The target, a bacterial cupin domain-containing protein: MGHGERFASRVALIAPKVGAQKLGYNVTIIPPGKRAFPLHNHHVNEEMFFVLEGEGELRLRDERHPIRRGDVIACPPGGPESAHQIINTSDSVELKLFAVSTKMMPEVVDYPDSGRFGVLAELGTDAEGKPRTFRYIGREKESLDYWEGNE

The starting design, a 94-residue minibinder: SELTEEDLQSMTIDQLFAVMDDEEIEIPEEDVDFEEAVQEILSDPEERAAQAAAPPEILSGSGDGKRIVKMTLVHFIEAAAEFNPAARELAKQL

Predicted starting complex, target first:
Amino acid sequence: MGHGERFASRVALIAPKVGAQKLGYNVTIIPPGKRAFPLHNHHVNEEMFFVLEGEGELRLRDERHPIRRGDVIACPPGGPESAHQIINTSDSVELKLFAVSTKMMPEVVDYPDSGRFGVLAELGTDAEGKPRTFRYIGREKESLDYWEGNE
Amino acid sequence: SELTEEDLQSMTIDQLFAVMDDEEIEIPEEDVDFEEAVQEILSDPEERAAQAAAPPEILSGSGDGKRIVKMTLVHFIEAAAEFNPAARELAKQL
């Protein structure tokens, strides 16, 4: 999982082996010098990370806090003032995290570095009986007028 | 490139947001021994002492009491033991 020169991660699946239903969890592996995700905050879901191996930084807005093996990071729901990003600052060592989140929907995420927000919702099922997922990434400043198209 | 339902069930909310536009998805075959990793931390006296000496930190706060908190595993277990009899008995074994 990744994008460009700055974002990469690998996911070691645990949940299928133990029958997870409402939580998502895995070992997330971040290569040297990489980040798994853009700086972000969740309005609905909470996250927890346990550093299993390696070291790096937890970015909170414009601050950076060292993290290392044995650290537990709790990220409850919050606005953009609480936005976080985990960064592997090592030149050579992988950063391995036990990553856990709730998976409540609908969810709203902010991405403050790019001025974007995301929505993720499950809107019923498709013709095959699989969940129909709605995902939207946008910018609040590009919002349409409430009455547009309803003259 | 094609994800199974089991893959999606394992993903955190962050990973679910990312996978639809993700150009690179890699599922390693490496076994991660979570229990061994925890025991390596808790069994090392120098590491335990370092963790005990590093107090929990509130890194971001809001007016509604929600906090981003960093703490060590030692302090996390001790906090659980304060409020949970089963966790208290487990903490004594560490």

The site is a broad stretch of the target's strands and loops. The binder's second helix lies by the target's His40 and His42, its third covers the target's Phe50 and Leu52, and a short binder strand pairs with the target's Val72 and Ala74. Nobody has measured binding here; every structure and effect comes from a prediction model.

The first variant changes isoleucine 13 to phenylalanine and phenylalanine 34 to arginine. What the pair does, basically, is reduce predicted binding. Originally, Ile13 packs against the target's His42, Asn45 and Ser101, and Phe34 against its Leu52 and Phe98. The variant has no reliable pose, so I can only suspect crowding at 13 or a charge on a greasy surface at 34.

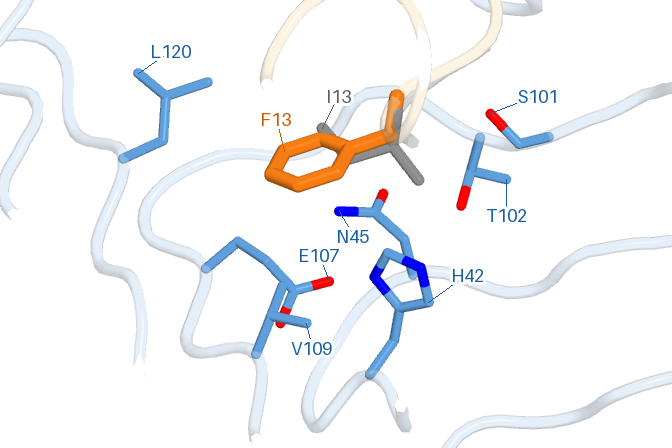
Isoleucine 13 to phenylalanine near the target's His42, Asn45 and Ser101, with the old side chain gray, the new one orange and target residues blue. Only one of the repeated predictions is pictured each time, with dashes for its possible hydrogen bonds; the discussion ignores those that don't recur across predictions.

Next come aspartate 14 to lysine, glutamate 26 to methionine and leucine 59 to methionine: no real change in predicted binding. Lys14 forms a salt bridge with the target's Glu47, where aspartate put like charges together. But Met26 loses a backbone hydrogen bond to the target's Val11, so gains and losses may cancel.

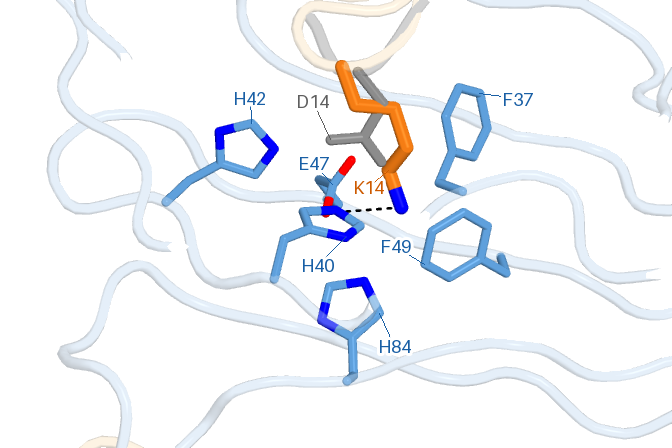
Aspartate 14 to lysine beside the target's Phe37, His40, Glu47 and His84.

Against the working design, still the starting sequence, a variant with aspartate 22 to glutamine, glutamate 24 to histidine and glutamate 26 to asparagine roughly ties on predicted affinity. The original loop runs past the target's Met1, Gly2 and Arg10. The new placement is too uncertain to show what shedding these negative charges does.

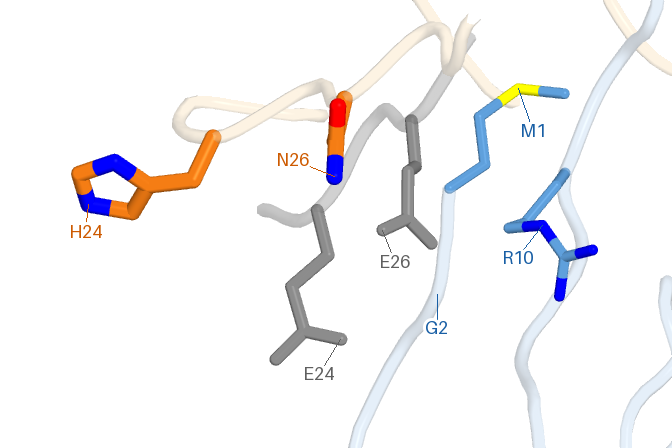
Glutamate 26 to asparagine and glutamate 24 to histidine near the target's Met1, Gly2 and Arg10.

My guess, going by the model, is that combining phenylalanine 17 to methionine, isoleucine 27 to aspartate and arginine 67 to leucine leaves binding about unchanged. Phe17 starts against the target's Val109, Val119 and Leu120, and Ile27 against its Leu13. Again, there is no trustworthy pose to explain the result.

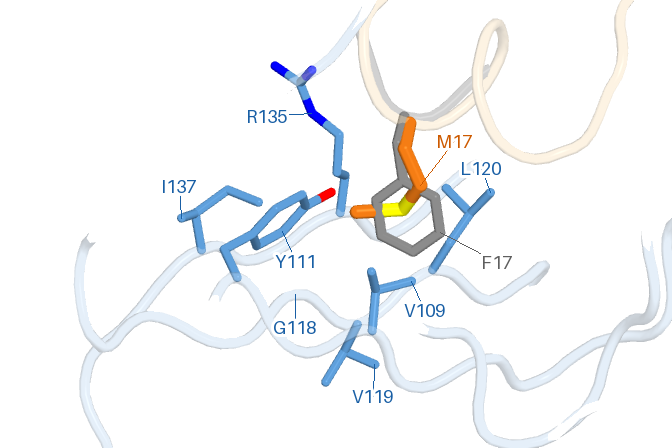
Phenylalanine 17 to methionine near the target's Val109, Val119 and Leu120.

The sequence containing phenylalanine 17 to methionine and isoleucine 27 to valine is predicted to bind more tightly. Met17 keeps the target's Val109, Gly118 and Leu120 while releasing its His42 and Glu107, and Val27 just grazes the target's Val11. Thinner contacts don't explain the gain, though a flexible methionine may settle more easily than a ring. This becomes the working design.

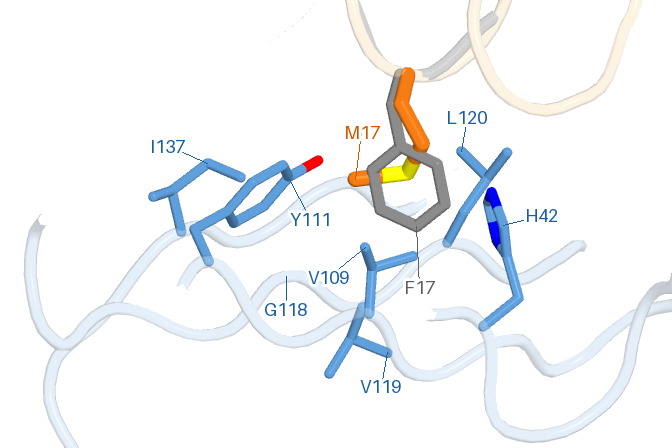
Phenylalanine 17 to methionine with the target's His42, Val109, Gly118 and Leu120.

In this binder, glutamate 82 to proline does not noticeably alter predicted binding. Neither residue makes lasting contact with the target, and the mutation is left behind.

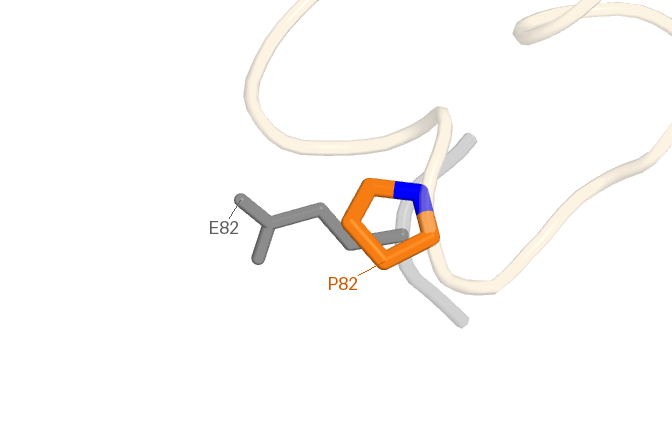
Glutamate 82 to proline, with no target residue close enough to draw.

Now take serine 10 to glycine, glutamine 51 to methionine and arginine 67 to glycine. What they do together is boost predicted binding. Gly10 gives up packing on the target's Leu13 but keeps backbone hydrogen bonds to its Tyr25 and Asn26, suggesting the backbone is what counts here. Met51 rests on the target's Gly70, which glutamine only brushed, and position 67 stays marginal. All three carry forward, with the credit undivided.

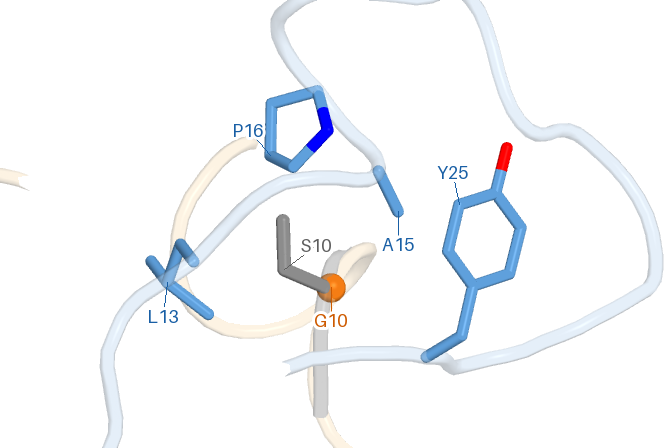
Serine 10 to glycine beside the target's Leu13 and Tyr25.

Isoleucine 13 to valine, glutamine 15 to isoleucine, glutamate 30 to phenylalanine and glycine 67 back to arginine make for a predicted step down from the working design. The shorter Val13 holds the target's His42 but loses its Asn45 and Ser101. Ile15 cannot make glutamine's side-chain hydrogen bonds to the target's Asn26 and Thr28. Phe30's new packing on the target's Ala12 and Ile14 apparently fails to compensate.

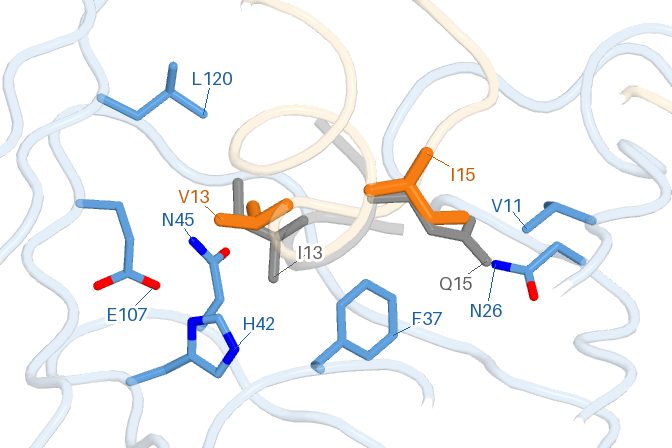
Isoleucine 13 to valine and glutamine 15 to isoleucine near the target's Asn26, Phe37, His42 and Asn45.

Against the working design, the proline 28 to valine variant wins on predicted affinity. Proline only skims the target's Val11 and Ala12, and it has no backbone NH to donate. Valine has one and favors extended strands, which plausibly explains its new backbone hydrogen bond with the target's Val11. It also packs on the target's Arg10 and Ala12. Nearby, the binder's Glu26 regains its backbone bond to that same Val11, and its Glu30 pairs with the target's Lys96. The mutation stays.

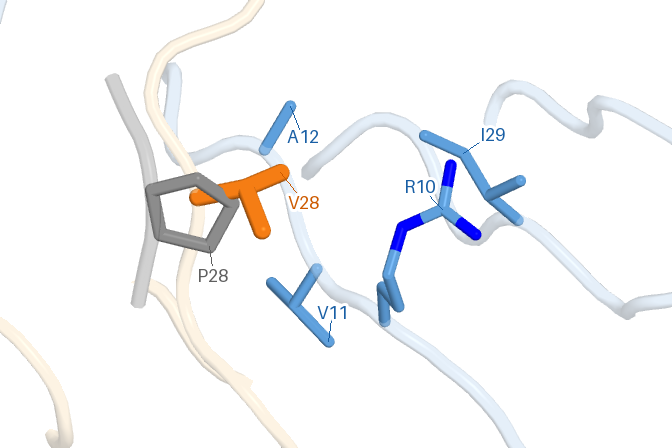
Proline 28 to valine alongside the target's Arg10, Val11 and Ala12.

My reading of the prediction is that glycine 67 to alanine, lysine 70 to glycine and methionine 71 to arginine together weaken binding sharply. Gly70 picks up backbone pairing with the target's Val72, but lysine's hydrogen bond to the target's Pro66 backbone goes. Arg71 abandons methionine's hold on Val72 and finds the target's Asp71, at the price of sitting near its like-charged Arg68. The binder's Val38 and Ile41 also leave the target's Phe50, so the disturbance seems to spread beyond the strand.

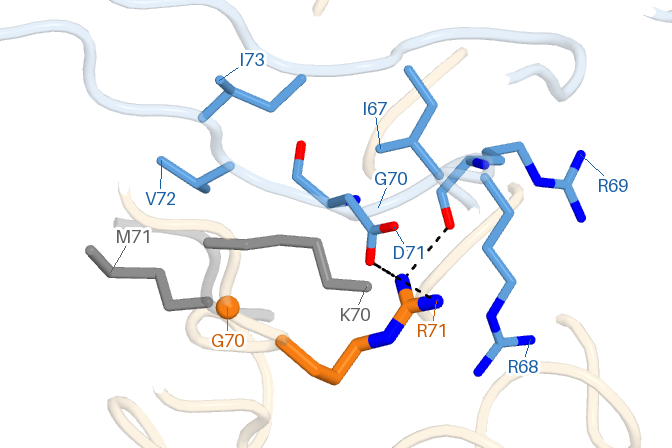
Methionine 71 to arginine and lysine 70 to glycine by the target's Arg68, Asp71 and Val72.

The sequence containing glutamate 30 to alanine, phenylalanine 34 to tryptophan, glutamate 47 to lysine and lysine 70 to isoleucine is expected to bind far more loosely. The glutamates' salt bridges to the target's Lys96 and Arg69 disappear, and Ile70 trades the hydrogen bond to the target's Pro66 for packing on its Leu58 and Asp71. Trp34 touches the same residues as phenylalanine, making the lost polar contacts the likelier culprits.

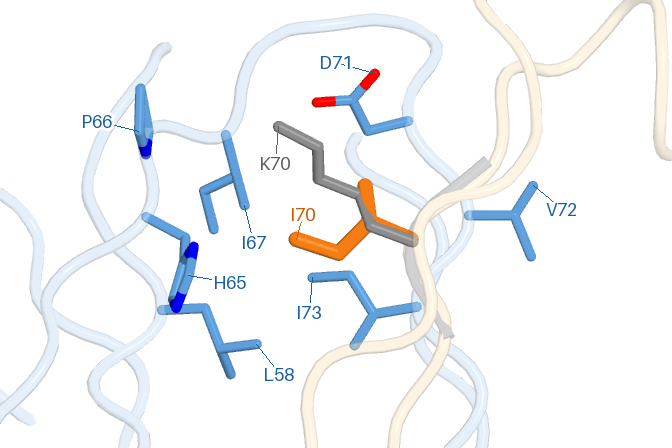
Lysine 70 to isoleucine near the target's Leu58, Pro66 and Asp71.

In this binder, the combination of glutamate 23 to leucine, glutamate 30 to aspartate and phenylalanine 34 to lysine reduces predicted binding. Asp30 keeps the charge but seems too short to bridge to the target's Lys96. Lys34 largely withdraws from the hydrophobic patch formed by the target's Ile14, Val27, Leu52 and Phe98. Either loss could outweigh Leu23's new contact with the target's Gly2 and His3.

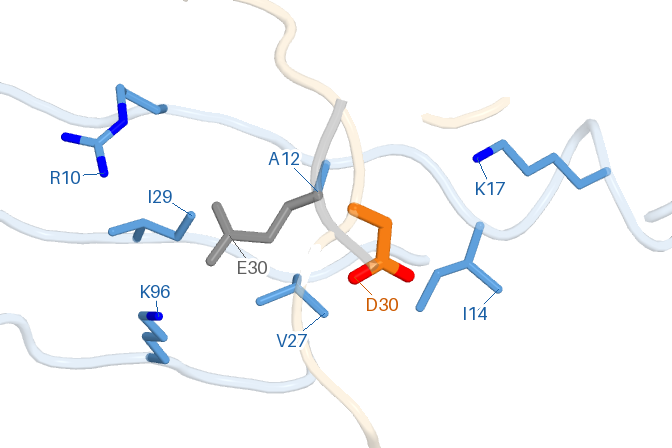
Glutamate 30 to aspartate near the target's Ala12 and Lys96.

What glutamate 23 to glutamine does, basically, is leave predicted binding as it was. Glutamate hardly reaches the target's Met1 and glutamine has no steady partner, so this charge looks dispensable.

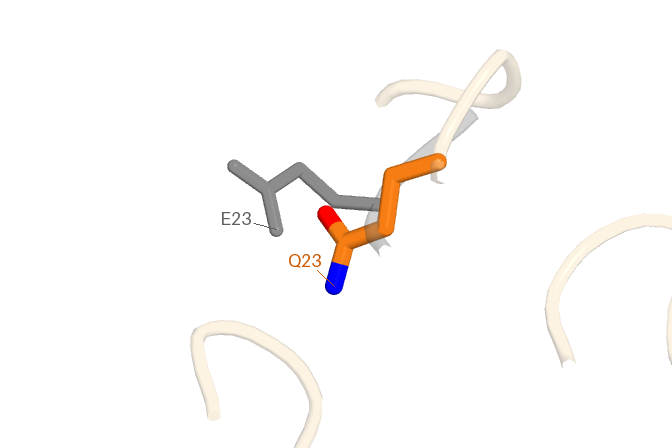
Glutamate 23 to glutamine, with no target residue within drawing range.

Serine 62 to alanine comes out level with the working design in the model. This loop residue loses only a glancing touch on the target's Glu81.

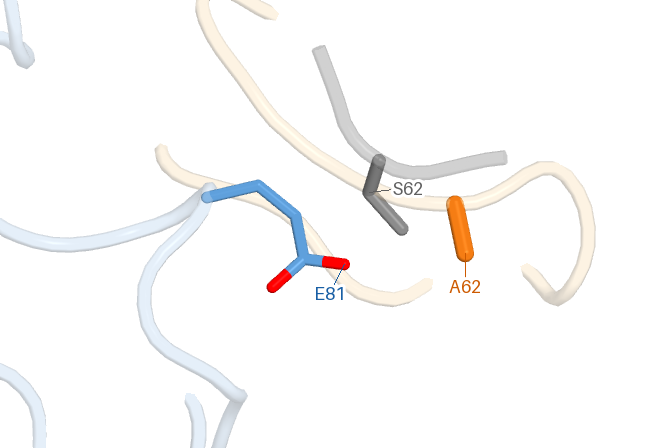
Serine 62 to alanine near the target's Glu81.

Against the working design, the aspartate 14 to tyrosine variant ties on predicted affinity. The ring packs on the target's Phe37, His40 and Phe49 and removes the like-charge pairing with its Glu47, but forfeits hydrogen bonds to its His40 and His42. As with lysine, it looks like an even trade, and aspartate remains.

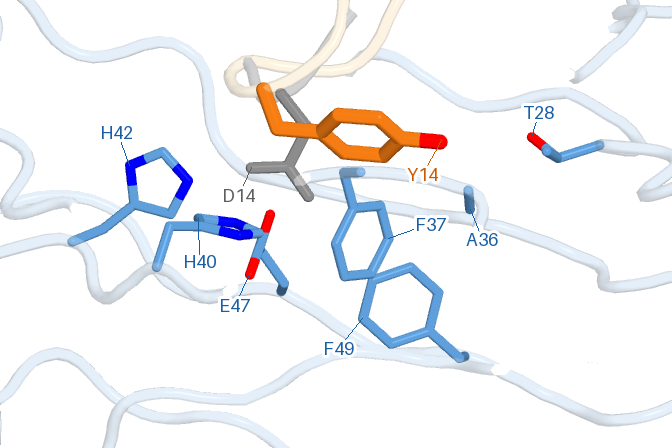
Aspartate 14 to tyrosine among the target's Phe37, His40, His42 and Phe49.

My guess, following the model, is that aspartate 21 to asparagine, alanine 37 to valine and valine 38 to isoleucine jointly strengthen binding. Val37 packs on the target's Leu52, which alanine scarcely reached, and Ile38 stays on its Phe50. Asn21 exchanges a salt bridge with the target's Arg135 for contact with its Ile137. Fuller hydrophobic cover from the third helix may be the reason, and all three join the working design.

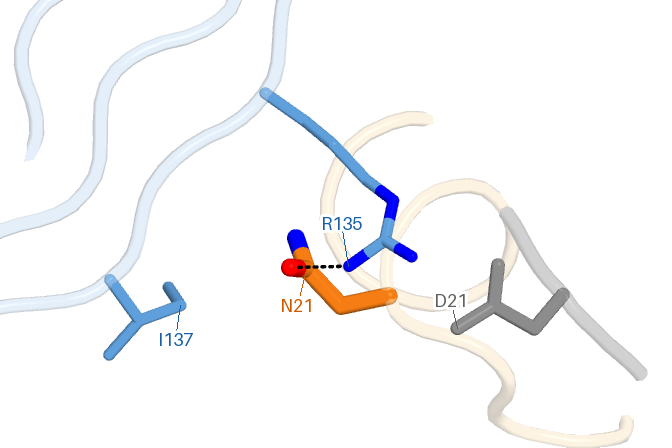
Aspartate 21 to asparagine near the target's Arg135 and Ile137, with the old binder laid onto the new pose.

The sequence containing aspartate 7 to glutamate, asparagine 21 to glycine, aspartate 22 to glycine and glutamate 82 to proline is predicted to bind more tightly. Glu7 stays on the target's Leu13, and Pro82 remains away from the interface. The glycines give up packing on the target's Ile137 and a salt bridge to its Arg135, while the binder's Met17 gains packing and a backbone hydrogen bond with that arginine. Added flexibility may let the helix settle, but the contacts offer no clear explanation. All four are kept.

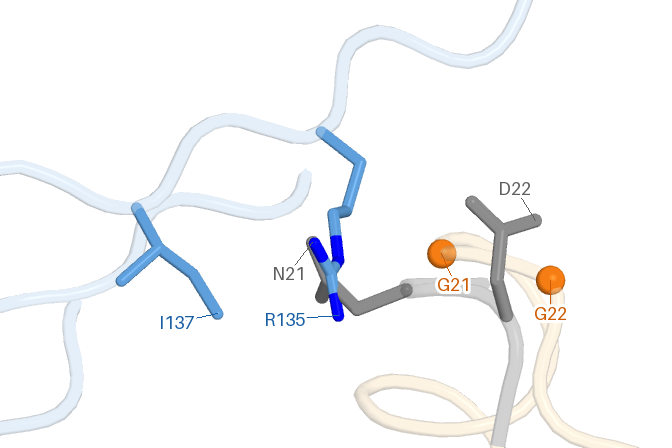
Asparagine 21 to glycine and aspartate 22 to glycine near the target's Arg135 and Ile137.

That makes this the best design overall, with a confidently modelled interface and predicted binding far stronger than at the start: SELTEEELQGMTIDQLMAVMGGEEIEVVEEDVDFEEVIQEILSDPEERAAMAAAPPEILSGSGDGKGIVKMTLVHFIEAAAPFNPAARELAKQL

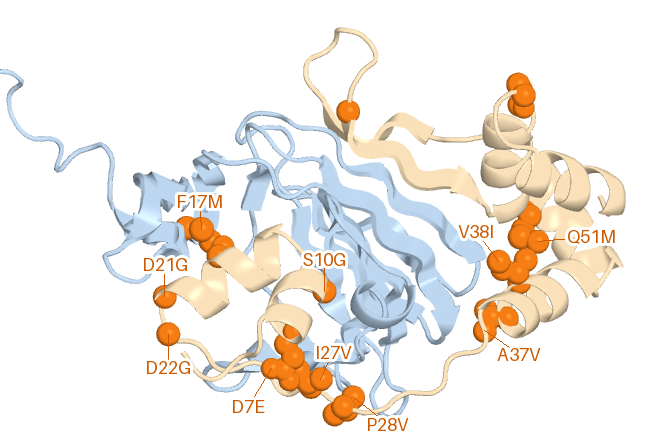
The whole final complex, with the target pale blue, the binder pale orange and side chains that differ from the start as orange spheres.

The predictions favor a binder that pairs its backbone with this target: Gly10 with the target's Tyr25, Val28 with its Val11, and Val69 and Met71 with its Ala74 and Val72. Valine over proline at 28 is the one gain traced to a single mutation. They also favor hydrophobic side chains in the binder's helices, with isoleucine at 13, methionine at 17, and Phe34, Val37 and Ile41 over the target's Phe50, Leu52 and Phe98.

Among the binder's polar residues, the models favor keeping Gln15 for the target's Asn26 and Thr28, Glu30 for its Lys96, Glu47 for its Arg68 or Arg69, and Lys70 for its Pro66 backbone. Binder positions 14, 23, 62 and 82 look tolerant. The changes to avoid are resizing 13, putting positive charge at 34, 47 or 71, and shortening 30 or replacing 70, though each of those warnings comes from variants carrying several mutations at once.